Side-chain changes in a minibinder against an AHSA1-like domain

The starting design was a helical minibinder of 78 residues, modelled with its first and fourth helices lying against strands and loops of the target, Activator of Hsp90 ATPase AHSA1-like N-terminal domain-containing protein. Every structure and every effect on binding described here came from computation, not experiment.

Target sequence: MAKWGEGDPRWIVEERADAKNVNNWHWTEKNATPWSKERLKSLLKDLEIETDEGKAKITEVTKIDGEAYANNRKAKLIFFYEWVITLEWTGTIKDDDKVWKGKIEIPNLSEENDAHEVNVVVTADKDSEASYKLKQLIRSVGTGLIREKMGQYIKELRQGSCFLHIM

Starting binder sequence: DDDIEEEMLALFRKVLKKAAGLGVDELKSLEKKAMKRFREEFGDDDDDEDSEFFQFLMRMFRRKMRMKIRRAAKREQQ

Predicted complex (target, then binder):
């Protein structure tokens, strides 16, 4: 409970300087970039998107570009992040063995915007009736799934998971 | 004191929302206007804690704007 709750007190009070050392007391900063890249990759890779008309899968996370920081200010957490993410997908139409490929781009995941505002841009390597149907499948169902994963990342960042020791 | 910090954060986020979809020149103009506004509204505080928080936010704002400008420049090259 306390480990995963909002504002877990154990890691909020990292400051060890006395009150006269304002710089150490007010500005504890954690670089959450490495944790964020690993967590975003694990949340998105192998994500499956399936309907009666076909299926797609995120086969690779080819780019996670950006930075993330968590700052402890007077026992308050202040978060900054700015992500651009590129994914590869593969998919098949029902009753057809041909495999289609393409990319999913998330041009901006940032703290000033909400997870449900995240734009998801879907492209296919080749244009065809089948790849068009797969793009529409990914747009219609996959966008929601991806936004849920972005929301989970944000939730975990706010819970201070980047500060926890994983042993 | 905390009310001022919340006002700074609110303005910080409001400006960053305006950056959506802007090109390089527009982003540079937004940055200049925003920095001027931040300094005018919050910059000459005698309180050391508020001055340190302001400087922290300005550092973070510039970091965020640099990332947005670099990405806009890449888009314009294509």
């Amino acid at each position: 409970m306390a480990k995963w709750g909002e504002g877990d007190p154990r890691w909020i009070v990292e400051e060890r300087a006395d009150a006269k050392n304002v710089n150490n007391w007010h500005w504890t900063e954690k670089n959450a970039t490495p944790w964020s890249k690993e967590r975003l990759k694990s949340l998105l890779k192998d994500l499956e998107i399936e309907t009666d008309e076909g299926k797609a899968k995120i086969t690779e996370v080819t780019k996670i570009d950006g930075e993330a920081y968590a700052n402890n200010r007077k026992a308050k957490l202040i978060f900054f992040y700015e992500w651009v993410i590129t994914l590869e997908w593969t998919g098949t139409i029902k009753d057809d063995d041909k495999v289609w490929k393409g990319k999913i781009e998330i041009p901006n995941l940032s703290e000033e915007n909400d997870a449900h505002e995240v734009n998801v841009v879907v492209t296919a390597d080749k244009d065809s009736e089948a790849s068009y149907k797969l793009k529409q499948l990914i747009r219609s169902v996959g966008t929601g799934l991806i936004r849920e994963k972005m929301g989970q990342y944000i939730k975990e960042l706010r819970q201070g998971s980047c500060f926890l020791h994983i042993m | 004191d905390d009310d001022i910090e919340e006002e700074m954060l609110a303005l910080f986020r409001k400006v960053l929302k305006k950056a959506a979809g802007l090109g390089v020149d527009e982003l540079k103009s937004l940055e200049k206007k925003a920095m001027k506004r931040f300094r005018e509204e919050f910059g000459d505080d005698d309180d050391d804690e508020d001055s340190e928080f302001f400087q922290f936010l300005m550092r973070m704002f510039r970091r965020k704007m640099r990332m947005k400008i670099r990405r806009a420049a890449k888009r314009e090259q294509q």

On helix 4, the binder's F53, F56 and M60 covered a hydrophobic patch formed by target W27, I78 and F80. Farther along, its K64, K68 and R71 met an acidic region comprising target D65, E82, E111 and E112. Helix 1 rested against target F80 and E112 and formed salt bridges with target R73 and K76. This design was the first baseline, meaning the best design so far, from which each candidate was made and against which it was judged.

The first candidate carried F53V, changing a helix 4 phenylalanine that lay against target W27, R73 and I78. Once this change was made, the predicted interaction was severely undermined. Valine reached only target R73, which suggests that it was too short to fill the space the ring had occupied. The baseline kept F53.

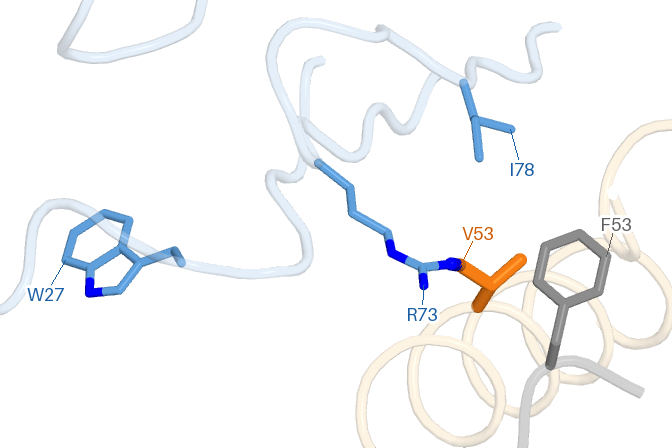
F53V is shown with the old side chain in gray, the new one in orange, and target W27, R73 and I78 in blue. These views use one predicted model apiece and draw its polar contacts as dashes; only those that persist from model to model count as bonds in the text.

K17N replaced a helix 1 lysine that leaned on target E112. Carrying it, the binder was greatly impaired in modelled binding, and the change was dropped. Asparagine made no steady contact, and the binder shifted, losing the salt bridge from its E6 to target K76. A long, positive side chain beside the acidic loop may have helped hold the whole binder in place.

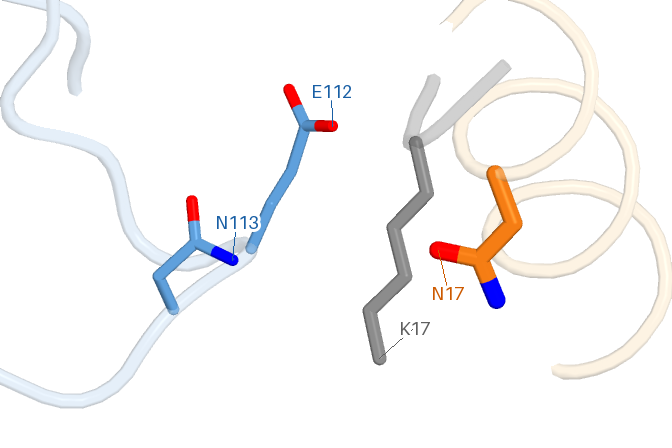
K17N is shown with target E112 and N113.

K68H changed a helix 4 lysine that formed salt bridges with target E82 and E112. With it, the binder was expected to bind far less tightly, so K68 stayed. The candidate could not be placed reliably on the target, leaving its contacts unknown. Histidine, shorter and mostly uncharged, would plausibly be a poor partner for these glutamates.

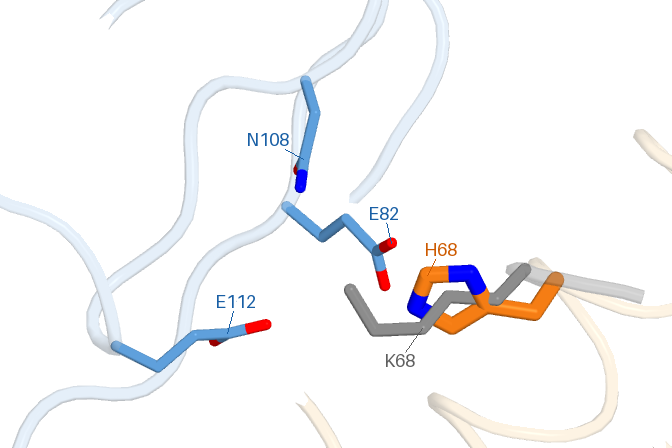
K68H is shown with target E82, N108 and E112.

R71Y replaced a helix 4 arginine that paired with target D65 and E82, hydrogen-bonded to the D65 backbone and touched V84. Once it was made, the computed interaction was strengthened. Tyrosine lay against the same target residues and hydrogen-bonded to the D65 side chain and the backbone of D65 and G66. Ring packing and hydrogen bonds apparently outweighed the lost salt bridges. This candidate became the baseline.

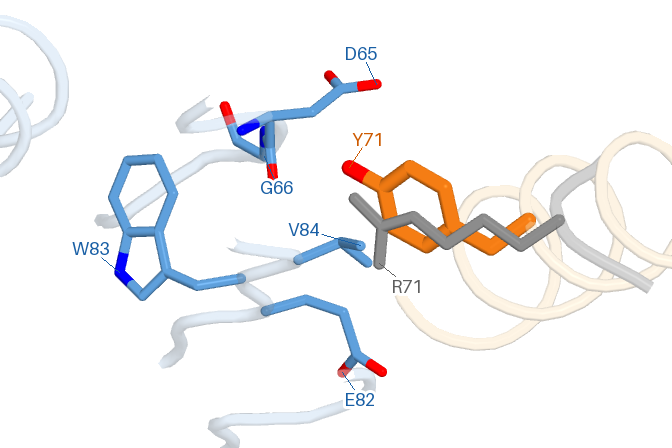
R71Y is shown with target D65, G66, E82, W83 and V84.

E49D shortened a helix 3 glutamate that, in this baseline, made a backbone hydrogen bond to target R73. Carrying it, the binder was essentially unchanged in predicted binding. Aspartate formed a salt bridge with target K74, so one polar contact probably stood in for another. The change was not kept.

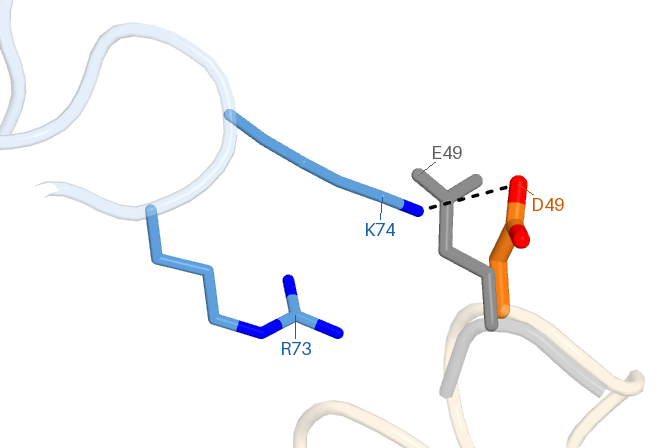
E49D is shown with target R73 and K74.

R59I altered a helix 4 arginine that had no lasting contact with the target. With it, the binder was expected to bind about as tightly as before. Isoleucine touched target W25, but that contact seemed to add little, and the baseline stood.

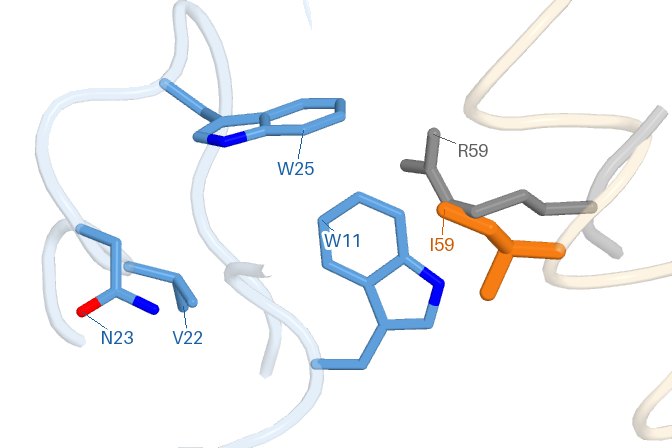
R59I is shown with target W11, V22, N23 and W25.

L16H replaced a helix 1 leucine that rested on target E112. Once it was made, the modelled interaction was weakened. Histidine still touched E112, but binder K17, F56 and K64 lost their packing against target E112, W27 and E111, respectively. The polar ring may have fitted less well than leucine and unsettled the surrounding interface. L16 was retained.

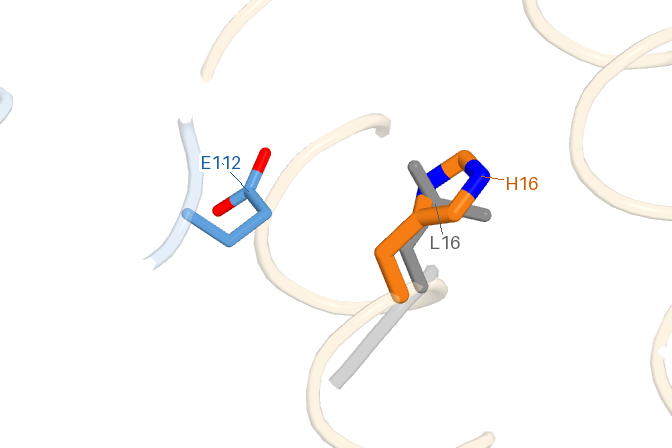
L16H is shown with target E112, the old binder laid onto the new pose.

K17M/Q55T changed both the helix 1 lysine beside target E112 and a helix 4 glutamine with no steady target contact. Carrying the pair, the binder was heavily impaired in predicted binding, and both changes were discarded. Neither new residue held a contact, and the pose moved. The resemblance to K17N pointed toward the loss of lysine's charge, although a contribution from Q55T could not be excluded.

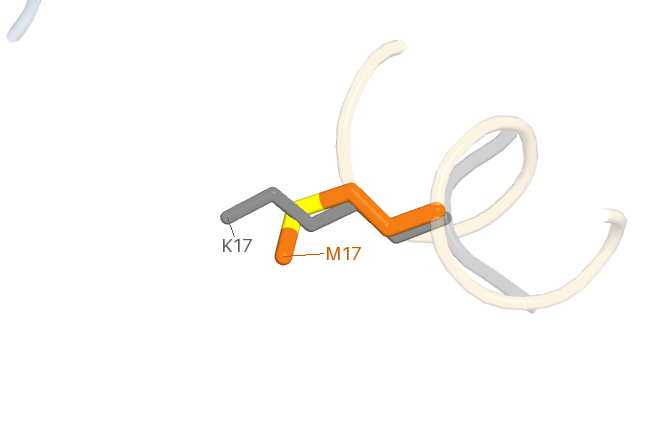
K17M is shown with the old binder laid onto the new pose and no target residue near enough to draw.

R63W replaced a helix 4 arginine that formed salt bridges with target E29 and E67 and both touched and hydrogen-bonded to target Y69. With it, the binder was expected to bind more tightly. Tryptophan spread across target E67, Y69, Y81 and E82, while binder Y71 gave up packing and a hydrogen bond at target D65 and reached P107. A broad ring probably covered this face of the strands better than a flexible arginine. R63W joined R71Y in the baseline.

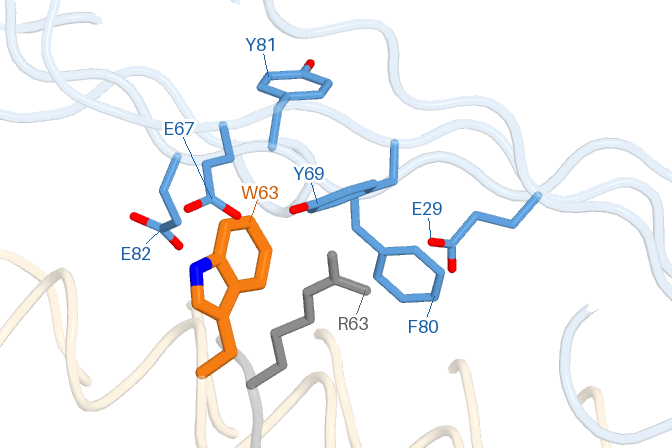
R63W is shown with target E29, E67, Y69, F80, Y81 and E82.

E49D was then tried on this baseline, where the binder's glutamate formed salt bridges with target R73 and K74. Once it was made, the computed interaction was roughly preserved. Aspartate lay against target H26 instead, suggesting that those salt bridges contributed little overall. E49 stayed.

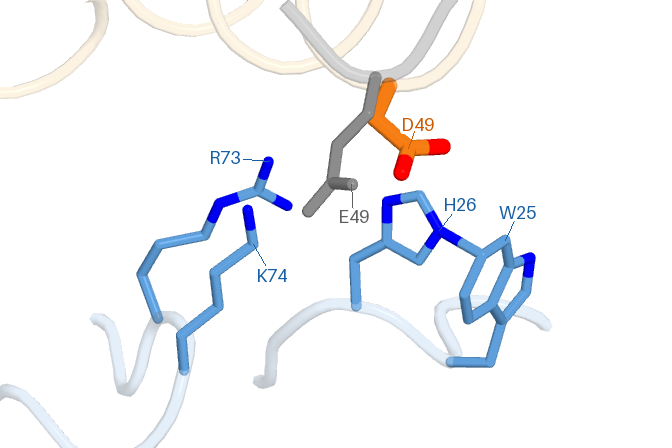
E49D is shown with target W25, H26, R73 and K74.

R13H changed a helix 1 arginine that sat against target E112. Carrying it, the binder was about level with the baseline in modelled binding. Histidine kept the same contact, so a full positive charge seemed unnecessary here. The change was not carried forward.

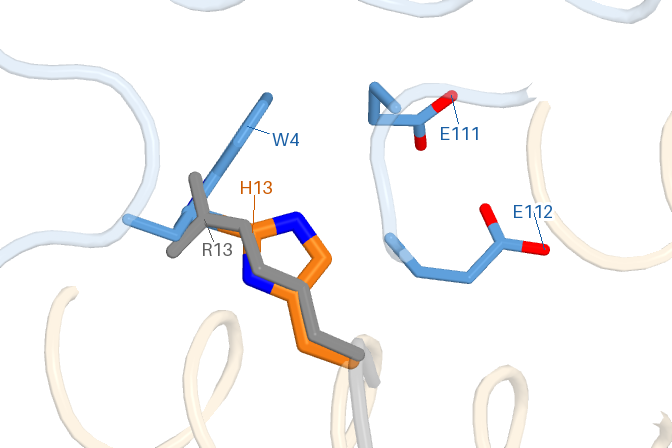
R13H is shown with target W4, E111 and E112.

E52Q removed the charge from a helix 4 glutamate that touched target N23. With it, the binder was expected to bind about as tightly. Glutamine had no stable partner on the target, implying that the old contact was dispensable. The baseline remained as it was.

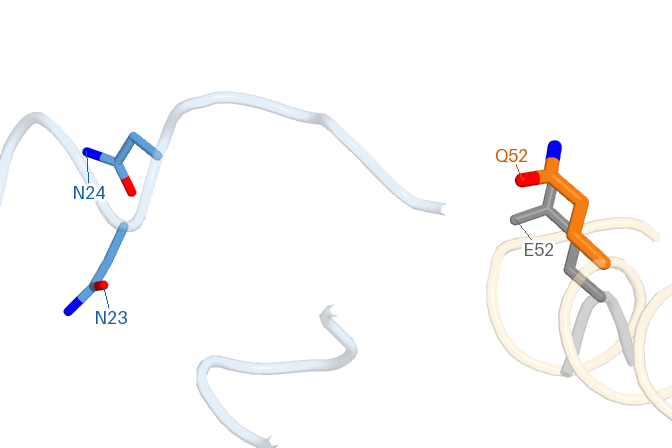
E52Q is shown with target N23 and N24.

L16A/K68I changed the leucine resting on target E112 and the lysine bridging target E82 and E112. Once both changes were made, the predicted interaction was badly undermined. Alanine still touched target E112, but isoleucine only grazed E82, and binder K64 also lost its salt bridge to E112. Lost charge pairing was a likely cause, consistent with K68H, though the smaller residue at binder position 16 may have mattered too. Neither change was kept.

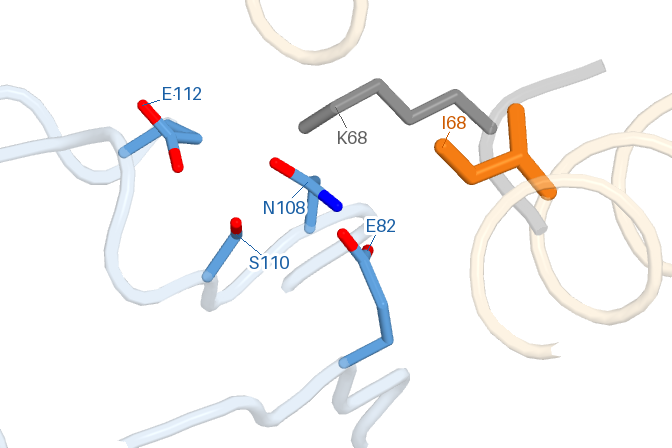
K68I is shown with target E82, N108, S110 and E112.

F56Y/K68R changed the helix 4 phenylalanine lying on target W27, N71 and F80, along with the lysine paired with target E82 and E112. Carrying both, the binder was improved in predicted binding. Tyrosine kept the ring's contacts and added hydrogen bonds to target E29 and N71, while arginine kept the salt bridges and added a hydrogen bond to target S110. Each seemed to extend chemistry that already suited its site, but neither was tried alone, so the gain could not be assigned to either. The pair entered the baseline.

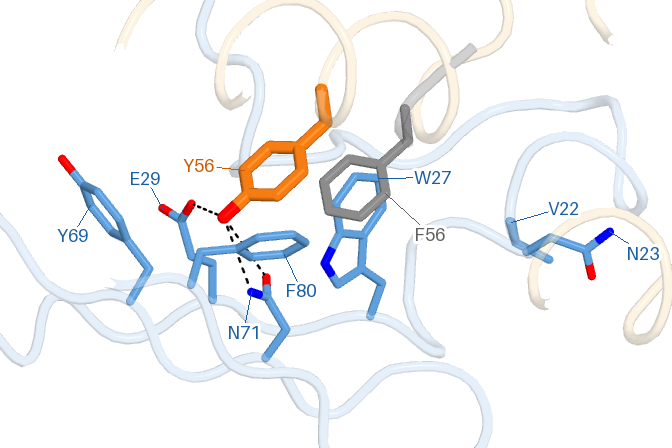
F56Y is shown with target W27, E29, Y69, N71 and F80.

L16H/R68H placed histidines at the leucine beside target E112 and at the arginine engaging target E82, S110 and E112. With them, the binder was expected to bind far less tightly. Binder H16 touched target E112 and hydrogen-bonded to N108, but binder H68 merely brushed target E82 and N108, without salt bridges. Histidine had been unfavorable at each position separately, so both changes may have contributed. The baseline was retained.

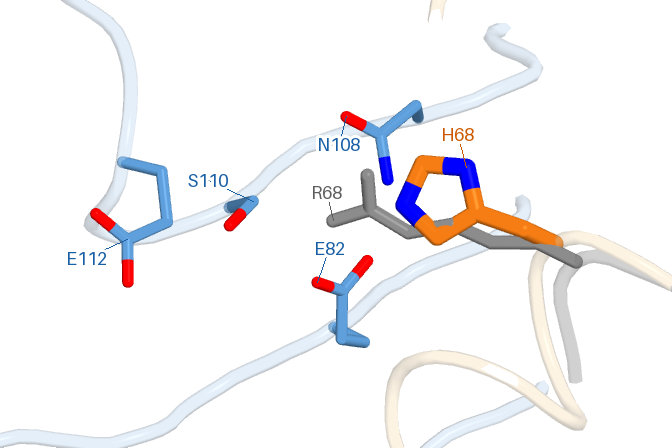
R68H is shown with target E82, N108, S110 and E112.

The best design overall carried F56Y/R63W/K68R/R71Y, all on helix 4. Its interface was modelled with confidence, and its predicted binding was far better than that of the starting design.

Final binder sequence: DDDIEEEMLALFRKVLKKAAGLGVDELKSLEKKAMKRFREEFGDDDDDEDSEFFQYLMRMFRWKMRMRIRYAAKREQQ

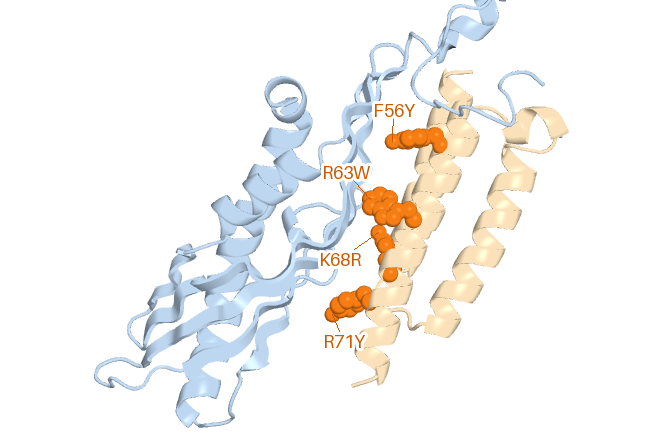
The whole final complex is shown with the target in pale blue, the binder in pale orange, and the side chains that differ from the start as orange spheres.

Against this target, the predictions favor a helix that lays large aromatic side chains along the strands. On the binder, that means phenylalanine at 53 over target W27 and I78, tryptophan at 63 across target E67, Y69, Y81 and E82, and tyrosine at 71 by target V84, E105 and P107. At 63 and 71, rings were preferred even to arginines that made salt bridges. Binder position 68 calls for a long, positive side chain reaching target E82 and E112, and arginine there was favored together with tyrosine at 56. On helix 1, the predictions favor keeping L16 and K17 against target E112. Binder M60 and K64 also sit in the interface, but were never varied.

Binder positions 13, 49, 52 and 59 tolerated the changes tried without a clear gain. The predictions argue against shrinking the ring at 53 to valine, placing histidine at 16, and giving up the long, positive side chain at 17 or 68.